Problem Set: A Two-Helix Minibinder against a DUF413 Domain

The target is a DUF413 domain-containing protein from Shewanella, shown here as a sequence that may be one domain of it: MSNLKFRLSASHFYDDANFPRGFNRCGEFTRVQAELLTLYGLNMRALAAGMLLAENEEEQHFINVVNGIEAANTLIEFTWLKYMSLVTTPKRFFSLSGERNLSKQPALMPSSEY
The starting design is a minibinder: HSEELEEFIEDIERLIKDFIEYFTKLYKRLLRRAKGGKGKKALKKFMRAFMKSLKNFMKMIEELIEEFIEEHHN

Backbone model:
């Protein structure tokens, strides 16, 4: 943990819209994971979006994992994938009556990765 | 007091749960995609990725435990 090659972000990452009490108080992340999101989340997002180029193998592997090329094997990677899963998971619709089988989302569509 | 130990144990348990869930989902996706004779190759690739990640995961858990013990060494 102490020897991460992954670059520390220039400022803290927050997502008040999805986690109004912070990452640590939502019940989904450990304290270490919440800290990783806070300290590295801006760079995680930038690398995942292609807005920041990898400067080392750890960051390149992160990009490969996000793009579905490789399986996750670091806590940073597991943490970001969990974060993305939580913020991109479709919520139950308050659909109008008459829509057939809205609970049957495309079974072929895992959220994004792989 | 044992509150810090309990919280640490809960964090470790969550890390283990998340690790298992991730690879279980990956394995289930493999099963859904493996319809032909390519299933053996896909399973071998999965096993290699899983074993590599498990090694890293175990090292991470060991480091967290060592850091906790050192911080609370009396």
């Amino acid at each position: 943990m102490s020897n991460l090659k992954f670059r520390l972000s220039a400022s803290h990452f927050y997502d008040d819209a999805n986690f109004p009490r912070g990452f640590n108080r939502c019940g989904e992340f450990t304290r270490v994971q919440a800290e990783l999101l806070t300290l590295y989340g801006l760079n995680m997002r930038a690398l995942a979006a292609g807005m920041l180029l990898a400067e080392n193998e750890e960051e390149q592997h992160f990009i490969n994992v996000v793009n579905g090329i490789e399986a996750a094997n670091t806590l940073i990677e597991f943490t970001w994938l969990k974060y993305m899963s939580l913020v991109t998971t479709p919520k139950r619709f308050f659909s109008l009556s008459g829509e057939r089988n809205l609970s049957k989302q495309p079974a072929l569509m895992p959220s994004s990765e792989y | 007091h044992s509150e810090e130990l309990e919280e640490f144990i809960e964090d470790i348990e969550r890390l283990i749960k998340d690790f298992i869930e991730y690879f279980t989902k990956l394995y289930k996706r493999l099963l859904r995609r493996a319809k032909g004779g390519k299933g053996k190759k896909a399973l071998k690739k999965f096993m290699r990725a899983f074993m590599k990640s498990l090694k890293n995961f175990m090292k991470m858990i060991e480091e967290l435990i060592e850091e906790f013990i050192e911080e609370h060494h009396n």
Every structure and every binding effect described here is inferred by computation, not observed in an experiment.

Problem 1. Arg33→Glu/Glu63→Lys reverses the charge at two binder positions, one on helix 1 and one on helix 2. How does this mutant compare with the starting design, which serves as the first parent sequence?

Solution. It is predicted to bind far worse, and the parent sequence stands. In the parent, Arg33 has no lasting contact with the target and Glu63 only grazes the target's Met1. In the mutant, the model no longer settles on a binding position. Such slight contacts do not explain so large a loss, and the two changes cannot be told apart.

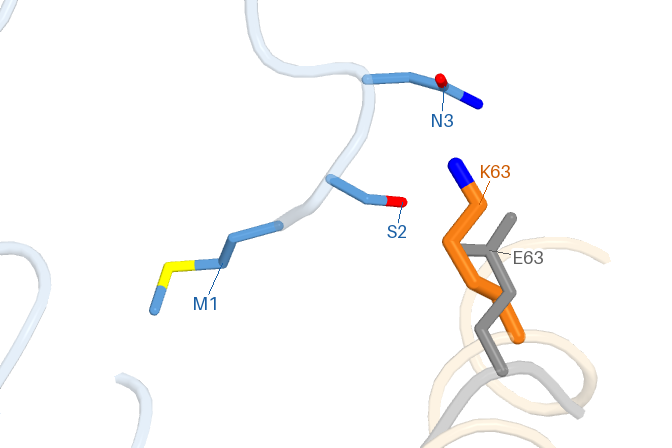
Close-up of Glu63→Lys, with the old side chain in gray, the new one in orange and the target's Met1, Ser2 and Asn3 in blue. In every panel, a dashed line is a polar contact in that particular model; the text goes by what most predictions agree on, which may be fewer bonds.

Problem 2. Two changes fall on helix 2 of the binder: Ser53→His/Glu67→Ile. One enlarges a small polar side chain; the other replaces a charged one with a greasy one. What follows?

Solution. The modelled interface deteriorates badly, so neither change is kept. Ser53 in the parent sequence hydrogen-bonds to the backbone of the target's Ala72 and rests against Asn73, while Glu67 has only a marginal contact with Met1. The mutant has no settled binding position. A plausible inference is that histidine is too bulky for the place serine fills, although Glu67→Ile may share the blame.

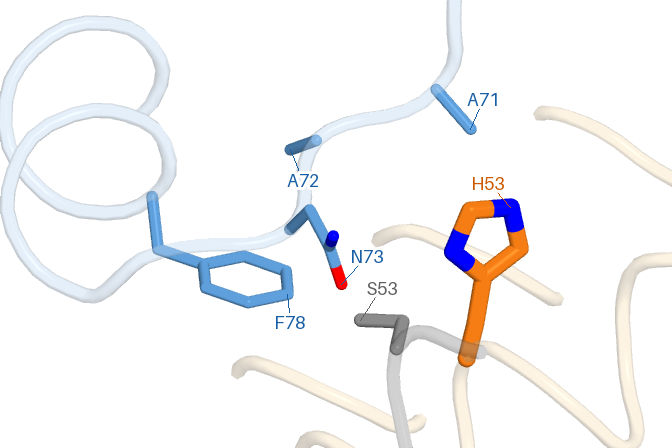
Close-up of Ser53→His, with the target's Ala71, Ala72, Asn73 and Phe78.

Problem 3. Phe23→Met/Ser53→His pairs a change on helix 1 with one on helix 2. The first trades an aromatic ring for a flexible chain. Is the mutant an advance on the parent sequence?

Solution. No: much weaker binding is predicted, and the parent sequence is retained. There, Phe23 lies against the target's Phe78, and Ser53 has its hydrogen bond to the Ala72 backbone and its contact with Asn73. The model finds no dependable placement for the mutant. Losing the ring may weaken the contact with Phe78, but Ser53→His is present too, so the cause stays open.

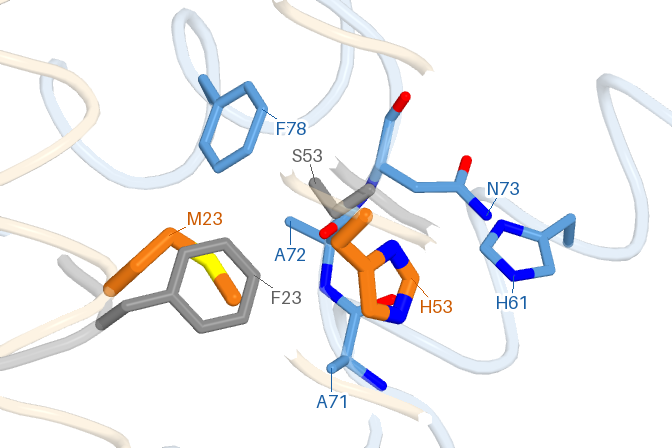
Phe23→Met and Ser53→His laid onto the earlier design's pose, with the target's His61, Ala71, Ala72, Asn73 and Phe78.

Problem 4. Glu7→Arg/Leu15→Asp/Glu63→Ile makes two changes on helix 1 and one on helix 2. What is the combined effect?

Solution. This mutant is predicted to bind worse, and the parent sequence is unchanged. Glu7 forms a salt bridge with the target's Arg31; Arg7 instead hydrogen-bonds to Asn24 and lies along Arg31, with two positive charges now close together. Leu15 packs against Thr30 and Gln33, whereas Asp15 only skims them and Leu75. Ile63 has no lasting contact, where Glu63 had a faint one with Met1. The likely inference is that the short aspartate gives up packing, but the other changes may contribute.

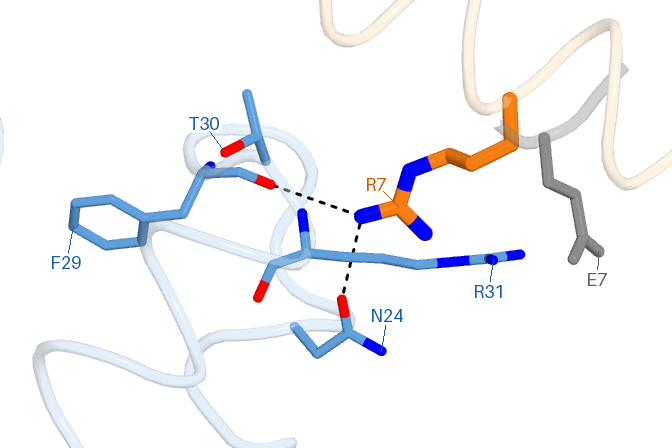
Close-up of Glu7→Arg, with the target's Asn24, Phe29, Thr30 and Arg31.

Problem 5. Glu7→Arg/Leu15→Glu keeps to helix 1. Position 15 receives an acid one carbon longer than aspartate, and position 63 keeps its glutamate. Does the result differ from that of the previous mutant?

Solution. It does: the modelled interface improves, and both changes are carried forward. Arg7 has the same contacts as before, with Asn24 and Arg31. Glu15 keeps leucine's packing on the target's Thr30 and Gln33 and adds hydrogen bonds to both. Elsewhere, the binder's Glu4 gains a salt bridge with Arg31 and Asp18 a hydrogen bond to Gln33, while Arg14 loses its contact with Phe29. Glutamate probably suits this polar patch because it has both reach and charge, though the pair is tested only together.

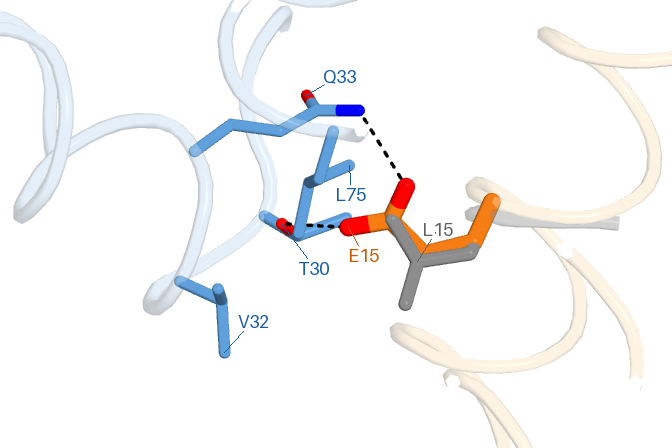
Close-up of Leu15→Glu, with the target's Thr30, Val32, Gln33 and Leu75.

Problem 6. Asn56→Thr/Lys59→Glu/Met60→Gln rewrites part of helix 2, on top of a parent sequence that now holds Arg7 and Glu15. What happens to the interface?

Solution. Better binding is predicted, and all three changes join the parent sequence. Asn56 hydrogen-bonds to the backbone of the target's Asn73; Thr56 gives that up but still packs on the residue. Met60 touches Leu75, while Gln60 packs on Thr74 and Leu75 and hydrogen-bonds to the Leu75 backbone. Position 59 has no lasting contact either way. The binder's Phe57 also gains contact with Leu75, and Leu64 with Val32. Gln60 may help by pairing packing with polarity, but no single change can claim the gain.

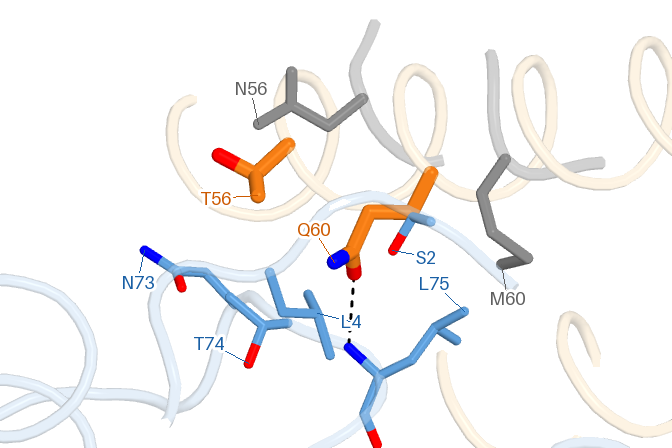
Close-up of Asn56→Thr and Met60→Gln, with the target's Ser2, Leu4, Asn73, Thr74 and Leu75.

Problem 7. Asp11→Thr/Arg33→Tyr/Lys45→Tyr/Glu63→Lys spreads four changes over both helices, removing charge at three positions and reversing it at the fourth. How does the mutant fare?

Solution. The modelled interface deteriorates severely, and the parent sequence is kept. In that parent, Asp11 packs on the target's Thr30 and hydrogen-bonds to the Arg31 backbone, Arg33 hydrogen-bonds to the Ser111 backbone, and Lys45 lies against Tyr114. Glu63 has no lasting contact. With all four replaced, the model cannot place the binder reliably. Losing the polar contacts of Asp11 and Arg33 may matter, but nothing here separates the four.

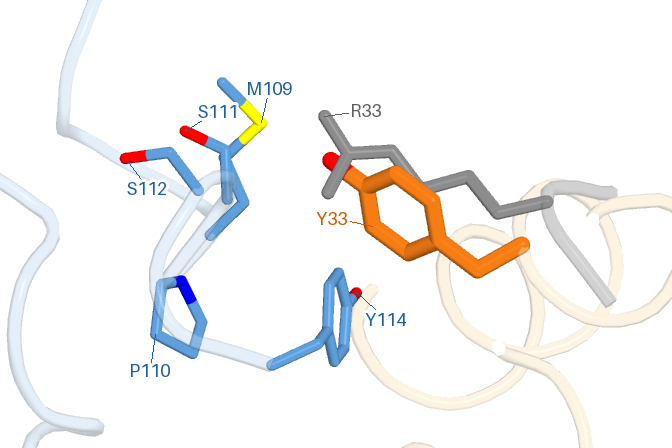
Arg33→Tyr laid onto the earlier design's pose, with the target's Met109, Pro110, Ser111, Ser112 and Tyr114.

Problem 8. Leu30→Gly/Arg33→Tyr/Lys52→Ile/Glu63→His puts two changes near the end of helix 1 and two on helix 2. Is the parent sequence replaced?

Solution. It is not, since the mutant is predicted to bind far worse. Leu30 and Glu63 have no lasting target contact in the parent. Arg33 hydrogen-bonds to the target's Ser111 backbone, and Lys52 lightly touches Glu70 and Asn73. No stable binding position emerges for the mutant. Glycine is known to loosen helices, so Leu30→Gly may disturb the binder itself; that remains an inference about one change among four.

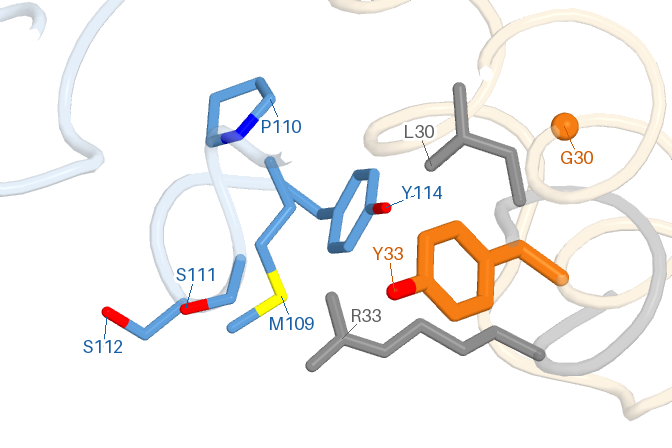
Leu30→Gly and Arg33→Tyr laid onto the earlier design's pose, with the target's Met109, Pro110, Ser111, Ser112 and Tyr114.

Problem 9. Glu13→Ile is a single change on helix 1, from a charged side chain to a greasy one. What does it do?

Solution. The modelled interface improves, and Ile13 enters the parent sequence. Neither Glu13 nor Ile13 has a lasting contact with the target, so the contacts do not explain the gain. Because the change is made alone, the predicted benefit does belong to it, whatever the mechanism.

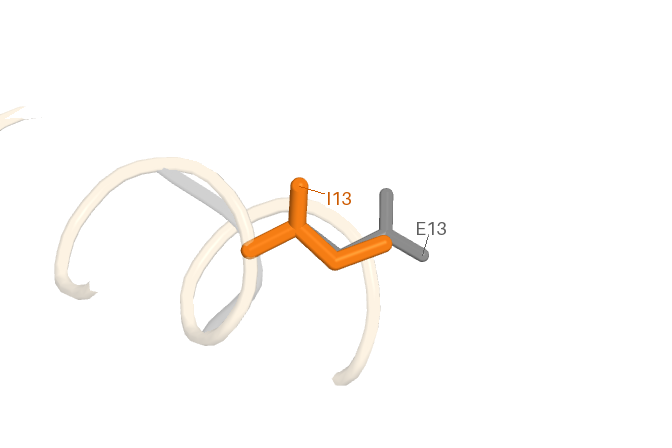
Close-up of Glu13→Ile, where no target residue is close enough to be drawn.

Problem 10. Ser2→Asp adds a negative charge in the loop before helix 1 of the binder. Does the interface respond?

Solution. Hardly at all: predicted binding is about the same, and the parent sequence keeps Ser2. The binder's residue 2 has no lasting contact with the target before or after the change, which fits the flat result.

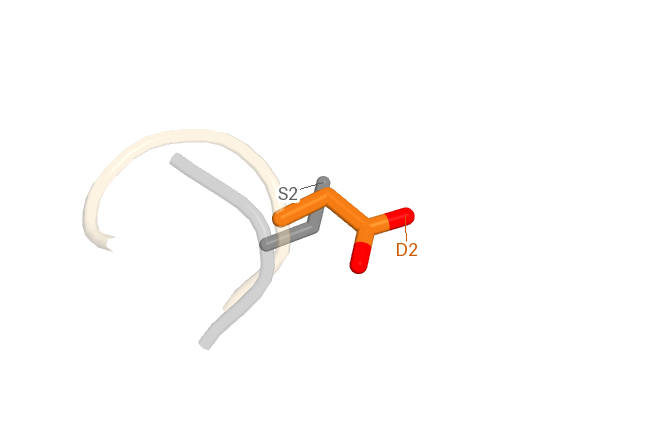
Close-up of Ser2→Asp in the binder, where no target residue is close enough to be drawn.

Problem 11. Arg7→Phe/Tyr22→Phe/Phe23→Met/Leu26→Arg alters four positions along helix 1. What becomes of binding?

Solution. Much worse binding is predicted, and none of the four is kept. In the parent sequence, Arg7 lies along the target's Arg31 despite the like charge. Tyr22 hydrogen-bonds to the Ala72 backbone and packs on Ala72, Phe78 and Leu81. Phe23 covers Ala71 and Phe78, and Leu26 just reaches Ala71. The mutant has no trustworthy binding position. Phenylalanine lacks tyrosine's hydroxyl and so cannot replace its hydrogen bond, a likely but unisolated part of the loss.

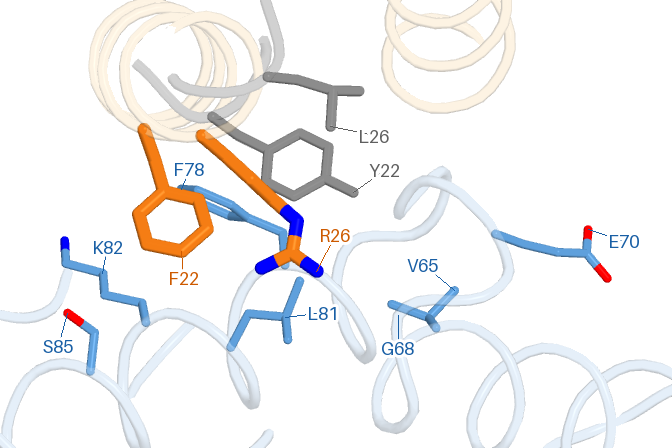
Close-up of Tyr22→Phe and Leu26→Arg, with the target's Val65, Gly68, Glu70, Phe78, Leu81, Lys82 and Ser85.

Problem 12. Leu26→Met/Thr56→Ser makes one mild change on each helix. Is it enough to shift the prediction?

Solution. The modelled interface is essentially unchanged, so the parent sequence stays as it is. Met26 packs on the target's Ala71, which Leu26 only brushes. Ser56 keeps Thr56's contact with Asn73 and adds a hydrogen bond to its backbone, and the binder's Gln60 gains one there as well. These extra contacts bring no predicted advantage, and the contacts alone do not say why.

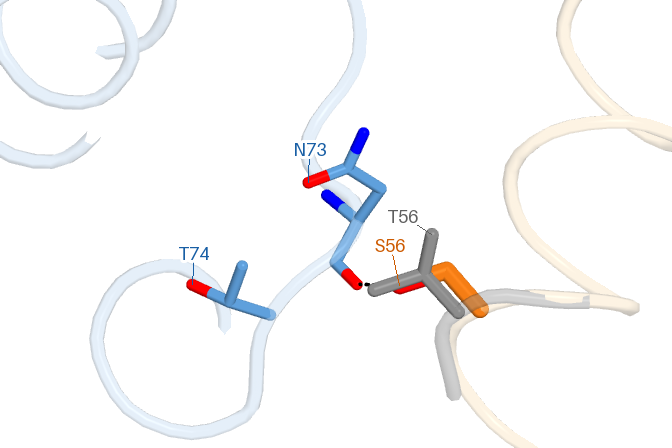
Close-up of Thr56→Ser, with the target's Asn73 and Thr74.

Problem 13. Glu4→His/Arg14→Gln/Phe23→Trp/Arg29→Lys changes four positions on helix 1. Do they help together?

Solution. Yes, the mutant is predicted to bind better, and all four changes are carried forward. The accounts are mixed. His4 barely meets the target's Arg31, with which Glu4 had a salt bridge. Gln14 still packs on Thr30 but no longer sets a positive charge near Lys82. Trp23 keeps the contact with Ala71 and loses the one with Phe78, and Lys29 slightly touches Met109. Relief of the repulsion at Lys82 is a reasonable inference for part of the gain, but the four are not separated.

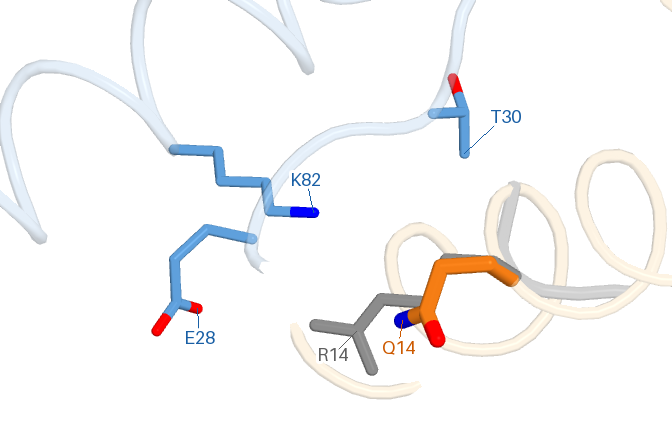
Close-up of Arg14→Gln, with the target's Glu28, Thr30 and Lys82.

Problem 14. Glu15→Lys reverses the charge at one helix 1 position and changes nothing else. What is the consequence?

Solution. The modelled interface deteriorates drastically, and Glu15 stays. In the parent sequence it hydrogen-bonds to the target's Thr30 and Gln33 and packs on both. With Lys15, the model loses any consistent binding position. A positive charge is probably unwelcome in a stretch of target that already includes Arg31. As the only change, it carries the whole predicted loss.

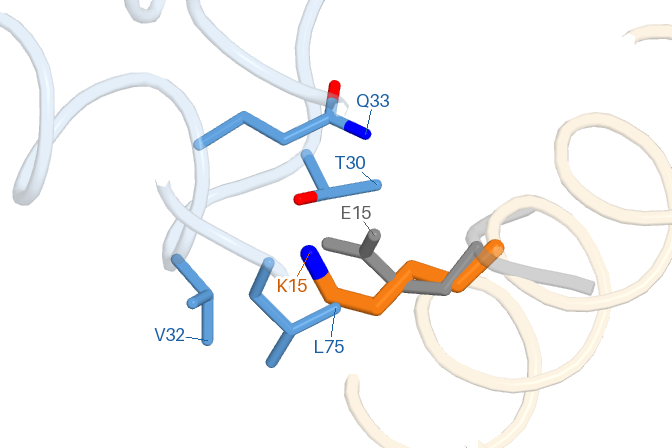
Glu15→Lys laid onto the earlier design's pose, with the target's Thr30, Val32, Gln33 and Leu75.

Problem 15. Glu15→Phe/Leu26→Met/Arg33→Ala again replaces Glu15, this time with an aromatic ring, alongside two other helix 1 changes. Does the ring serve?

Solution. The mutant is predicted to bind far worse, and the parent sequence remains. Phe15 packs on the target's Thr30, Val32, Gln33 and Leu75, a wider spread than Glu15 has, but without its hydrogen bonds. Positions 26 and 33 have no lasting contact before or after. The binder's Thr56 gains contact with Thr74, while Asp11 loses its hydrogen bond to the Arg31 backbone. Greasy packing probably does not repay the lost polar contacts, though the three changes come together.

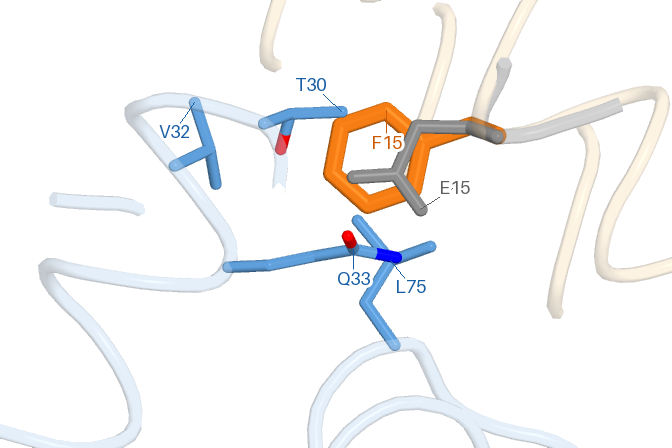
Close-up of Glu15→Phe, with the target's Thr30, Val32, Gln33 and Leu75.

Problem 16. Arg33→Leu swaps a charged side chain for a greasy one near the end of helix 1. How much does it matter?

Solution. Very little: binding is predicted to be about the same, and Arg33 is kept. In the current parent sequence neither side chain has a lasting contact with the target, so a flat result is unsurprising.

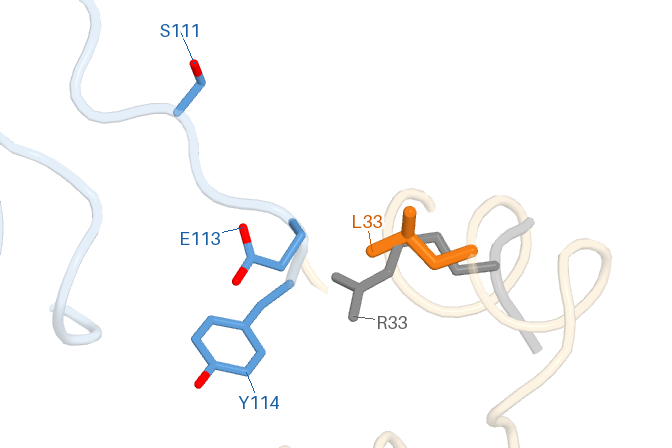
Close-up of Arg33→Leu, with the target's Ser111, Glu113 and Tyr114.

Problem 17. Phe19→Tyr adds a single hydroxyl group to an aromatic ring on helix 1. Is so small a change tolerated?

Solution. Not according to the model, which predicts far worse binding; Phe19 stays. Both rings pack on the target's Phe78, so the contacts do not show where the loss arises. One inference is that the polar hydroxyl is poorly placed in greasy surroundings.

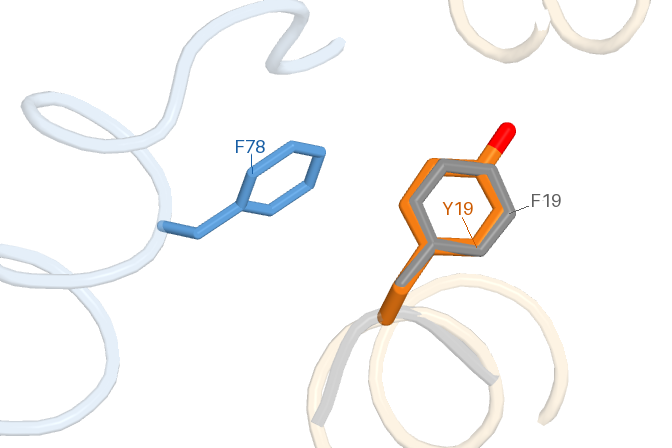
Close-up of Phe19→Tyr, with the target's Phe78.

Problem 18. Lys52→Arg/Ser53→Met/Phe57→Leu/Leu64→Ile changes four positions on helix 2, most of them to side chains of similar character. Is the interface preserved?

Solution. It is not: the modelled interface deteriorates greatly, and the parent sequence is retained. There, Ser53 hydrogen-bonds to the target's Ala72 backbone and packs on Asn73, Phe57 packs on Leu75 and Phe78, and Leu64 meets Met1, Val32 and Leu75. Lys52 only grazes Asn73. The mutant finds no secure binding position. Methionine is larger than serine and cannot replace its side-chain hydrogen bond, which may explain part of the loss, but the four changes are inseparable.

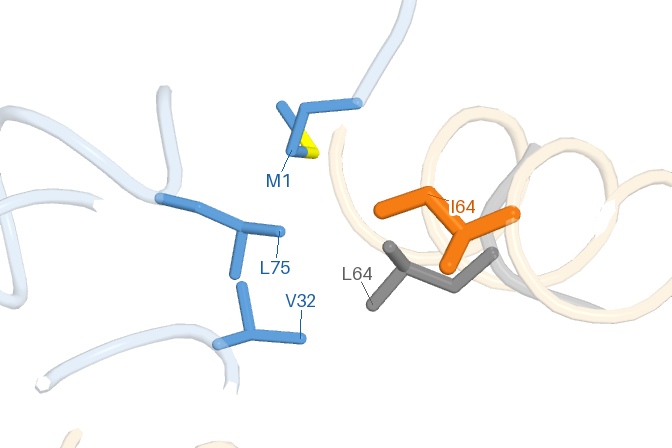
Leu64→Ile laid onto the earlier design's pose, with the target's Met1, Val32 and Leu75.

The best design overall is the parent sequence left standing after these problems, with the changes at positions 4, 7, 13, 14, 15, 23, 29, 56, 59 and 60, and it is predicted to bind far better than the starting design: HSEHLERFIEDIIQEIKDFIEYWTKLYKKLLRRAKGGKGKKALKKFMRAFMKSLKTFMEQIEELIEEFIEEHHN

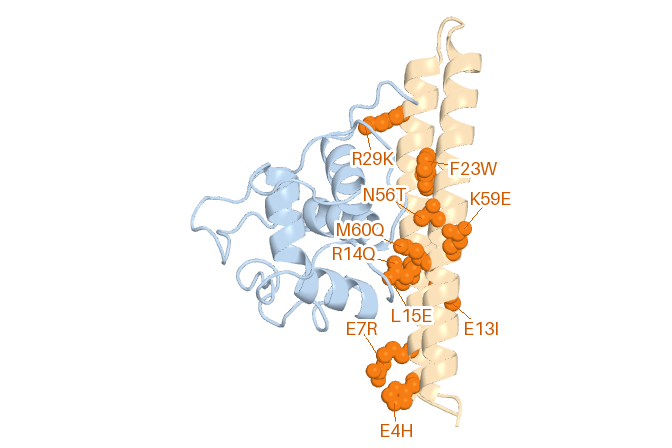
The whole final complex, with the target in pale blue, the binder in pale orange and the side chains that differ from the start as orange spheres.

What does this target want from a binder? On helix 1, the predictions favor acids facing the target's polar and positive patch. Glu15 serves Thr30 and Gln33: lysine there is costly by itself, and aspartate and phenylalanine appear only in mutants that lose ground. Asp11 and Asp18 reach the Arg31 backbone and Lys82. Yet Arg7 beside Arg31 belongs to an improved pair, so charge matching is not the whole story.

Near Phe78, the predictions favor an unmodified phenylalanine at position 19, the clearest aromatic requirement here. Tyr22 offers both a ring and a hydrogen bond. An aromatic at position 23 looks preferable to methionine, which occurs only in losing combinations.

On helix 2, a small serine at position 53 appears to suit Ala72 and Asn73, since histidine and methionine accompany large losses, though never alone. Gln60 combines packing with a backbone hydrogen bond at Leu75, and Phe57 and Leu64 supply greasy contact.

Positions away from the target are not all alike. The binder's Ser2 and Arg33 tolerate the single changes tried, while Ile13 helps without touching the target. What the predictions advise against is a positive charge at position 15, a hydroxyl on Phe19 and, more tentatively, bulk at position 53.